# Fitting a nanobody to a plant glutaredoxin domain

The starting design was a 126-residue nanobody with all three CDR loops resting on a glutaredoxin domain-containing protein from the plant order Ranunculales. Residues are numbered sequentially along each chain, without an antibody numbering scheme.

Target: MKCPPGGENSVVIYTTTLRGIRKTFEECNVVRSVIESHDIRVIERDISMDSGYREELRLLMGKKEVRLPLVFVKGRLIGGSDEVVKLEEEGKLDTLFVDIPNSVALFAVNQHNLILLTF

Starting design: QVQLVESGGGPVEAGGSLRLSCAASGRDFSDSNLAWFRQAPGKEREFLSVLSWLLDDTSIADSVKGRFTMSRDPAKITVYLQMNGLKPEDTAVYYCAAIRNYLSRSSVDPDDVDDWGQGTQVTVSS

In silico complex, binder last:
Amino acid sequence: MKCPPGGENSVVIYTTTLRGIRKTFEECNVVRSVIESHDIRVIERDISMDSGYREELRLLMGKKEVRLPLVFVKGRLIGGSDEVVKLEEEGKLDTLFVDIPNSVALFAVNQHNLILLTF
Amino acid sequence: QVQLVESGGGPVEAGGSLRLSCAASGRDFSDSNLAWFRQAPGKEREFLSVLSWLLDDTSIADSVKGRFTMSRDPAKITVYLQMNGLKPEDTAVYYCAAIRNYLSRSSVDPDDVDDWGQGTQVTVSS
């Protein structure tokens, strides 16, 4: 199993925004909310918006069943919403997130300006 | 080179107990899962338990829940399988396994195993 491209030092979340599968949509929202609360570098890949992400995920998962959301931490598959929520309830997510950089600073938006903050 | 060395197998009477050990070496296992499988004659390898080293968290297969427990020695890269209430149908070769690229906490597919031990025989007499 290979690491999500560019995900060696981050959390990568594969999601969908398609509302036709209500449970999946709600679970993606839960995972996003939980992970984002930790102020770490997160890369979200919405497979409904880019067929490349769907193919990428298929290659990563191989023969395993693909049910979204799916979360990778520093290239390691954690699982979906049930696994993330359980880890959060147990207080173990911070252990998994050790050495992941804080979130990329929000681009400061002042009307029509964009300020890139790099660290 | 990676080494997983199982020990503690042998003959045991039905109803008895055994404790298996697996010593891991040859790479950093701190971000790995370590697992126990078994293979009875003529059968496929059966998942028994998995421990996430990083989280110190275990999962055990329903078929042996209540009888088998998995643990580790935090001072070294060693995991244990405590087997109680042994039955003749527990007779098998028991394997230690390491998974470096998959942090599942519920079960392990044998196809995801990166490193296998050579196994230790457990024989349960009736």
């Amino acid at each position: 199993m290979k690491c999500p491209p560019g995900g060696e030092n981050s959390v990568v979340i594969y999601t969908t925004t398609l509302r036709g599968i209500r449970k999946t949509f709600e679970e993606c929202n839960v995972v996003r909310s939980v992970i984002e609360s930790h102020d770490i570098r997160v890369i979200e890949r919405d497979i409904s918006m880019d067929s490349g992400y769907r193919e990428e995920l298929r290659l990563l998962m191989g023969k395993k069943e693909v049910r979204l959301p799916l979360v990778f931490v520093k290239g390691r598959l954690i699982g979906g919403s049930d696994e993330v929520v359980k880890l959060e309830e147990e207080g173990k997510l911070d252990t998994l997130f050790v050495d992941i950089p804080n979130s990329v600073a929000l681009f400061a938006v002042n009307q029509h300006n964009l300020i890139l903050l790099t660290f | 080179q990676v080494q997983l060395v199982e020990s503690g197998g042998g003959p045991v009477e039905a109803g008895g107990s055994l404790r298996l050990s697996c010593a891991a070496s040859g790479r950093d296992f701190s971000d790995s899962n370590l697992a126990w499988f078994r293979q009875a004659p003529g059968k496929e390898r059966e998942f028994l338990s998995v421990l996430s080293w990083l989280l110190d968290d275990t999962s055990i297969a329903d078929s042996v829940k209540g009888r088998f427990t998995m643990s580790r020695d935090p001072a070294k890269i060693t995991v244990y399988l405590q087997m109680n209430g042994l039955k003749p149908e527990d007779t098998a070769v028991y394997y230690c396994a390491a998974i470096r690229n998959y942090l599942s906490r519920s079960s392990v597919d044998p196809d995801d195993v990166d490193d296998w031990g050579q196994g230790t025989q457990v024989t349960v007499s009736s």

The binder's CDR3 lay along a target strand, where L103 packed against R76 and I78 and formed a backbone hydrogen bond with L77. CDR1 reached the same strand through a backbone hydrogen bond from D31 to R76. In CDR2, L54 and L55 covered the target's helical residues T95 and L96. Salt bridges joined the binder's D57, R105 and D112 to the target's K92, E90 and K64, respectively.

Every structure and binding effect here was computed, and none was measured. Each trial altered the best design so far, called the template.

## CDR3 along the target strand

Trial 1 made the change Y102V, and predicted binding was weaker. In CDR3, the tyrosine had rested on the target's K64 and L77. Valine has much less reach and may have left that surface uncovered, but the variant could not be placed reliably enough to tell.

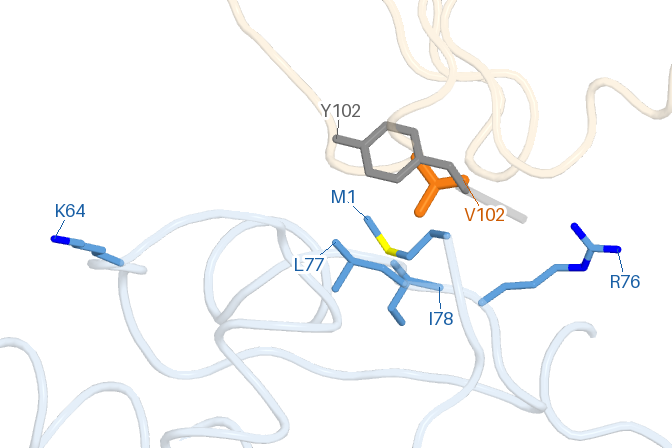
Y102V near the target's K64, R76 and L77, with the old side chain gray, the new one orange and target residues blue. In every panel, a dashed line is a polar contact in that particular model; the discussion ignores those that don't recur across predictions.

With R100Y+Y102V in trial 2, computed binding again went down. The binder's R100, also in CDR3, had only grazed the target's R76. A tyrosine there did not rescue the valine variant, and the arrangement of the complex remained uncertain.

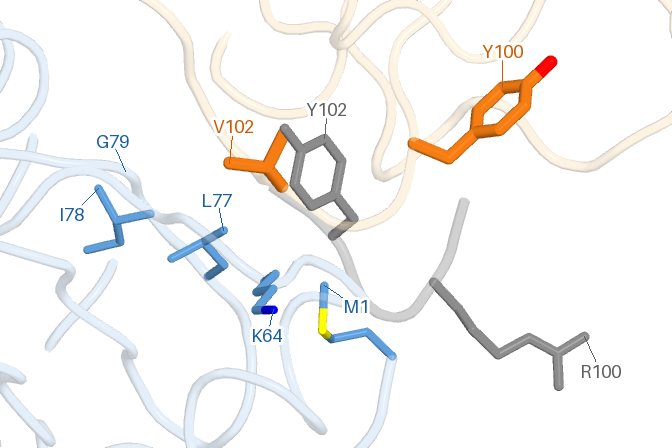
R100Y+Y102V, with the target's K64, L77 and I78 nearby.

S107A, in trial 3, weakened predicted binding and left the pose in doubt. This CDR3 serine had no consistent contact with the target, so the contacts did not explain the loss.

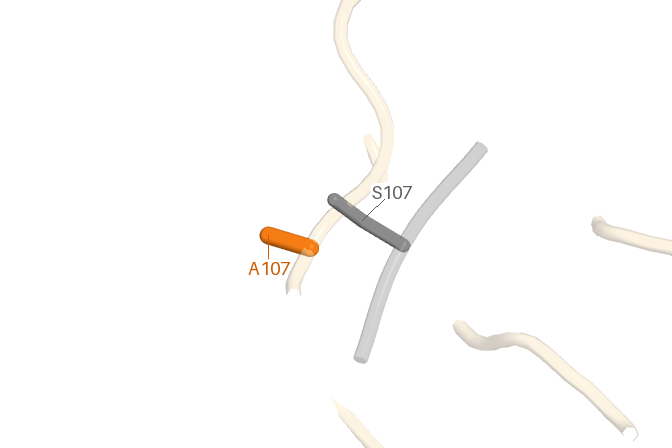
S107A, with no target residue close enough to be drawn.

Trial 4 combined L103A+D112N, and computed binding fell. Alanine removed most of the side chain that had packed on the target's R76 and I78, while asparagine removed the charge that had paired with K64. Either could have mattered, and no dependable pose emerged to separate them.

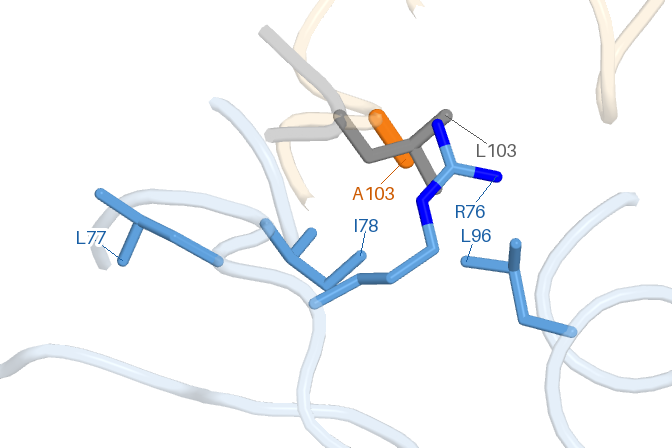
L103A beside the target's R76, L77, I78 and L96.

In trial 5, Y102R gave stronger predicted binding and became the template. Arginine kept the packing on the target's L77 but gave up K64, which also lost its salt bridge to the binder's D112. Meanwhile, the binder's N33 gained a hydrogen bond to R76, and L103 reached L87. Since arginine made no new contact itself, the benefit may have come from the loops settling differently.

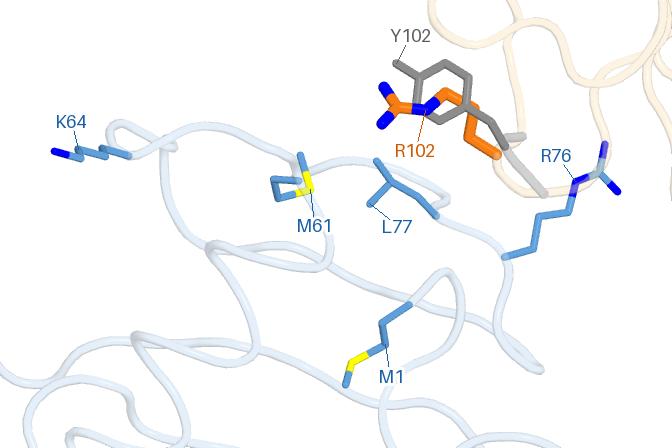
Y102R among the target's M61, K64, R76 and L77.

## CDR1 beside R76

Computed binding went up with N33D in trial 6, and the change was carried forward. The asparagine's hydrogen bond to the target's R76 disappeared, and the aspartate held no stable contact in its place. The binder's L103 also shifted its packing from R76 to L96. A negative charge near an arginine could be favorable, although no direct pairing showed at this stage.

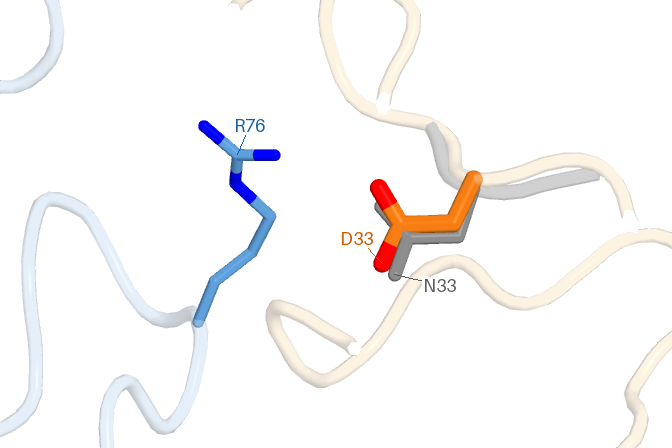
N33D next to the target's R76.

## CDR2 on the helical patch

Trial 7 introduced L54Y, and predicted binding weakened. Tyrosine packed on the target's T95 and L96 just as leucine had, but the binder's L103 lost touch with L96. The larger ring brought no new partner and may have disturbed the packing next door.

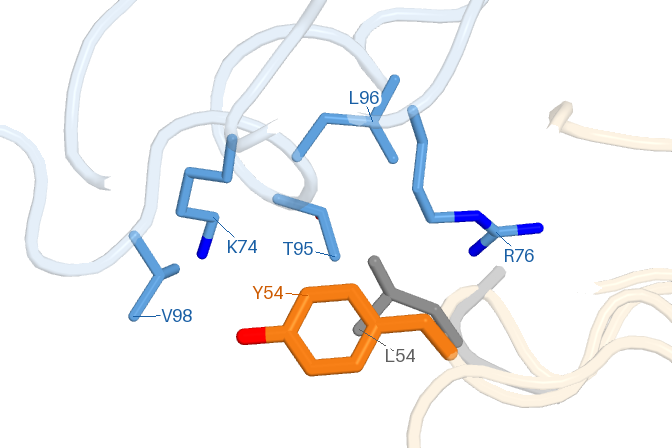
L54Y near the target's T95, L96 and V98.

L54F, in trial 8, also lowered computed binding. Phenylalanine kept the same partners, T95 and L96, with no contact lost elsewhere. The tyrosine's hydroxyl was therefore unlikely to be the whole problem. Together, these trials suggested that the spot suited a branched aliphatic side chain better than a flat ring.

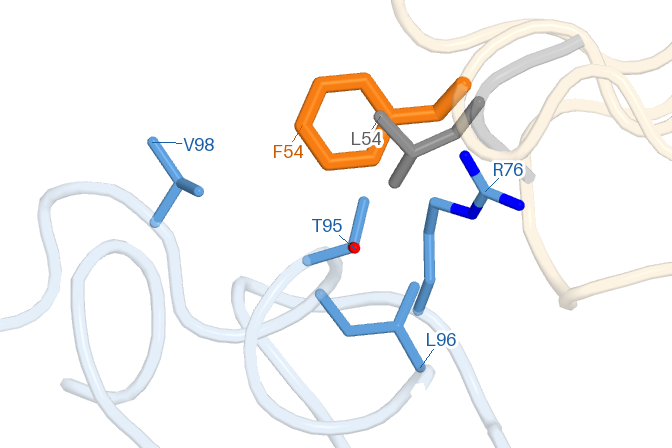
L54F beside the target's T95 and L96.

For L55F+R100T in trial 9, predicted binding was about the same, and the template stayed. Phenylalanine retained leucine's packing on the target's K92, T95 and L96 and extended it to L87. Threonine, like the arginine before it, only brushed R76, and the binder's L103 moved from L96 back to R76. Position 55 seemed to have room for a ring, though the pair brought no net gain.

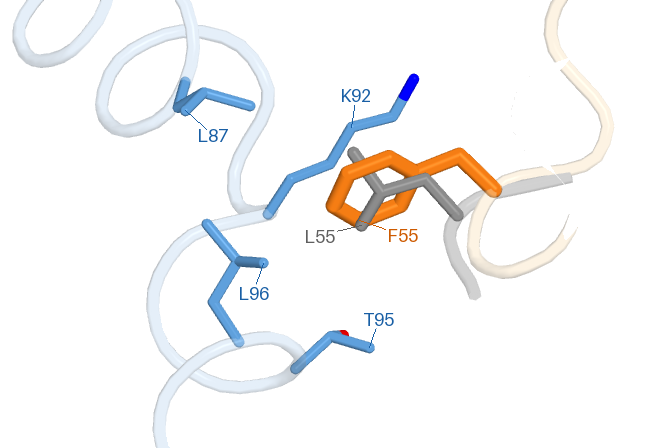
L55F among the target's L87, K92, T95 and L96.

## The loops around the strand and helices

Trial 10 paired S30K+D31S in CDR1, and computed binding dropped sharply, with no reliable pose. In the template, both residues had only skimmed the target's R76. Adding a positive charge while removing a negative one plausibly made the loop a poor neighbor for that arginine, but neither change was tested alone.

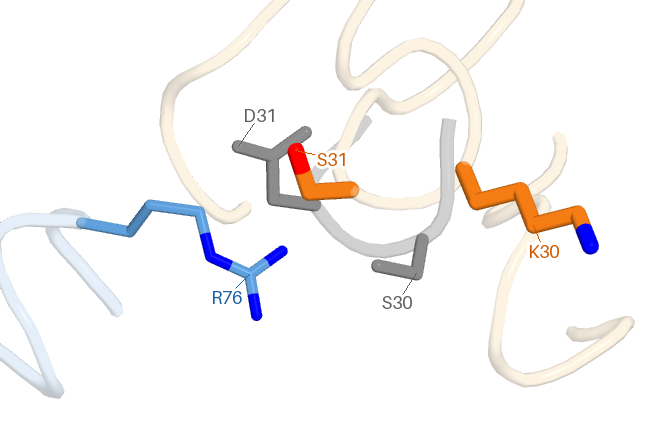
S30K+D31S near the target's R76, with the variant laid onto the earlier design's pose.

L55I+R105H left predicted binding essentially unchanged in trial 11 and was not kept. Isoleucine covered the same target residues as leucine. The binder's R105 had packed on L87 and paired with E90, while sitting close to the like-charged K92. Histidine instead packed on E83 and hydrogen-bonded to the backbone of I78, and the binder's L103 lost L96. The new contacts and the relief of repulsion may have offset the losses.

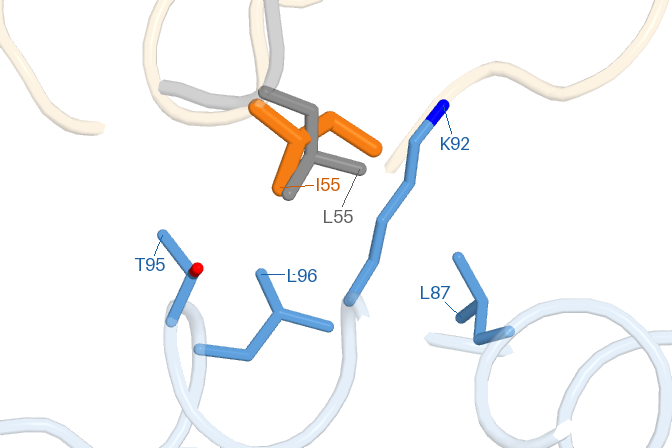
L55I facing the target's L87, K92, T95 and L96.

Predicted binding was far weaker with S30D+R102P in trial 12, and the binder's placement became uncertain. S30 had made only glancing contact with the target's R76, whereas R102 had packed on L77. Proline restricts the backbone and could have distorted CDR3 right beside L103's hydrogen bond to the strand. The aspartate might also have contributed, since both pairs that replaced S30 fared badly.

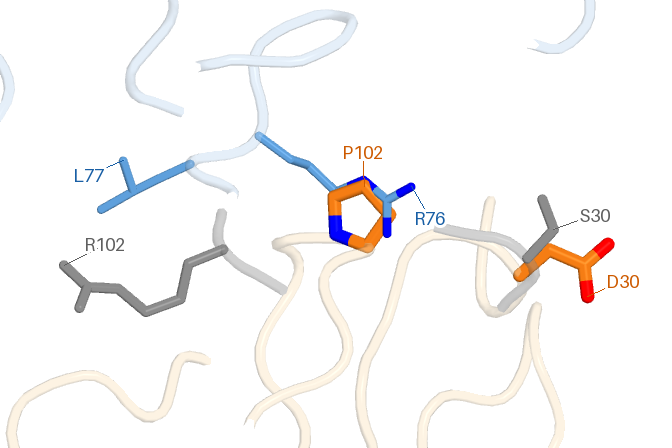
S30D+R102P near the target's R76 and L77, with the variant superimposed on the earlier design's pose.

In trial 13, D31E+R100Y raised computed binding and became the new template. Where the aspartate had scarcely met the target's R76, glutamate formed a backbone hydrogen bond to it and a salt bridge with K74. Tyrosine at 100 stayed at the fringe of R76. The longer reach of glutamate offered the clearest explanation, although the tyrosine's share could not be separated.

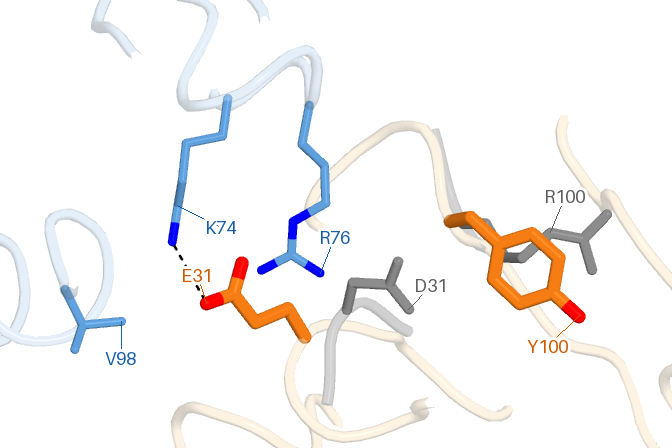
D31E+R100Y with the target's K74, R76 and V98.

S32F+R105G, in trial 14, sent computed binding steeply down and gave no trustworthy pose. A bulky ring replaced a small CDR1 residue at the edge of the target's R76. Glycine removed the side chain that had packed on L87 and paired with E90, and it may have loosened CDR3. Either change could have been responsible.

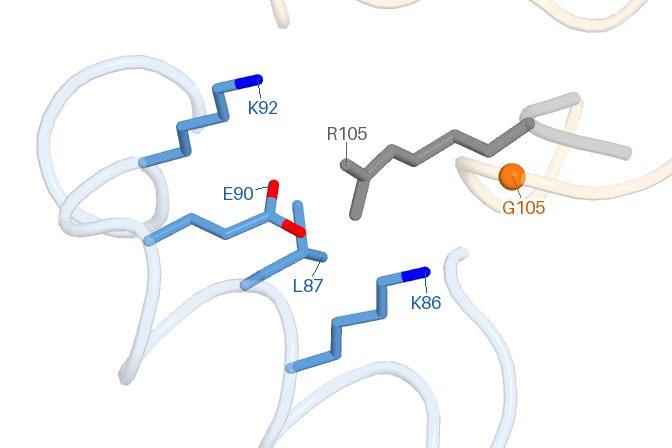
R105G near the target's K86, L87, E90 and K92, with the variant laid onto the earlier design's pose.

Trial 15 tested S32D alone, and predicted binding was much weaker. The serine had lightly touched the target's R76, but the aspartate found no lasting partner. Elsewhere, the binder's E31 lost its salt bridge to K74, L54 lost T95, and L103 lost L96. Losses across all three loops suggested that the small serine helped the binder sit properly, which would also fit the previous trial.

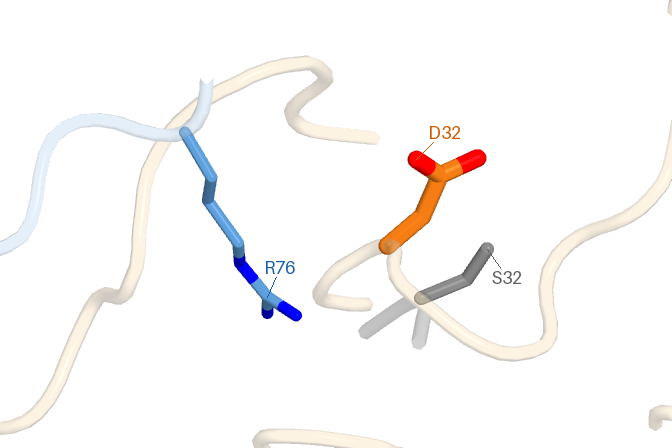
S32D beside the target's R76.

With D57E+R102V in trial 16, computed binding went up, and both changes were kept. In CDR2, glutamate preserved the salt bridge to the target's K92 and added packing against it, though it remained near the like-charged E90. Valine only grazed R76 and L77, and the binder's L103 lost L87. Valine at 102 had weakened predicted binding in the starting design, so either its effect depended on the surrounding changes or the glutamate outweighed it.

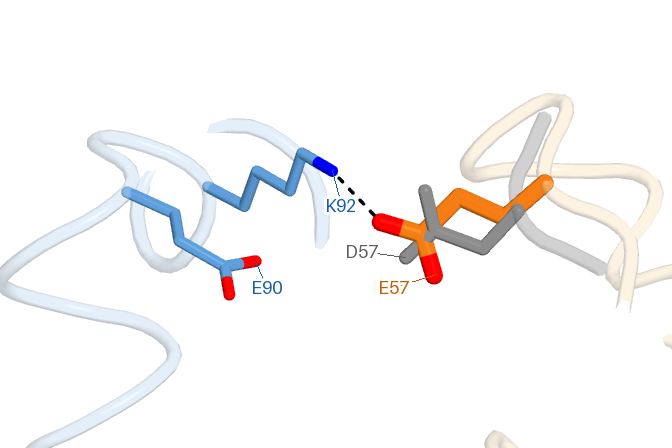
D57E next to the target's E90 and K92.

## The complete interface

The design from trial 16 was the best overall. It carried D31E+N33D+D57E+R100Y+Y102V relative to the start, and its predicted binding was far stronger.

Final design: QVQLVESGGGPVEAGGSLRLSCAASGRDFSESDLAWFRQAPGKEREFLSVLSWLLDETSIADSVKGRFTMSRDPAKITVYLQMNGLKPEDTAVYYCAAIYNVLSRSSVDPDDVDDWGQGTQVTVSS

Its interface was modelled with confidence. The binder's D33 now formed a salt bridge with the target's R76, and D112 was again paired with K64. N101 joined L103 in backbone hydrogen bonding to L77.

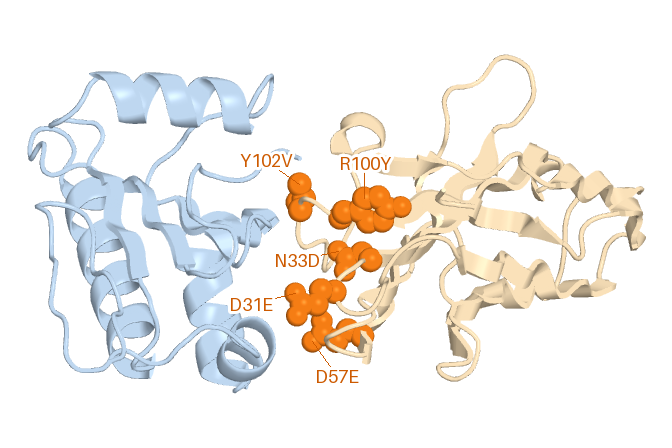
The final complex, with the target pale blue, the binder pale orange and the side chains that differ from the start as orange spheres.

On this target, the predictions favored a CDR3 backbone lying against the strand at L77, with leucine at binder position 103 covering R76, I78 and L96. On the helical patch, they favored leucine at 54 and a hydrophobic residue at 55, where isoleucine and phenylalanine were tolerated in paired changes. Around this core, the best design met the target's positive charges with acids: E31 for K74, D33 for R76, E57 for K92 and D112 for K64. Arginine at 105 paired with the target's E90, though histidine appeared workable, and position 102 depended on context.

The predictions argued against aromatic rings at 54, aspartate at 32 and alanine at 107, so an added acid helped only in the right place. Evidence from paired changes also counselled caution about replacing S30, putting bulk at 32 or proline at 102, and stripping the side chains from 103 or 105.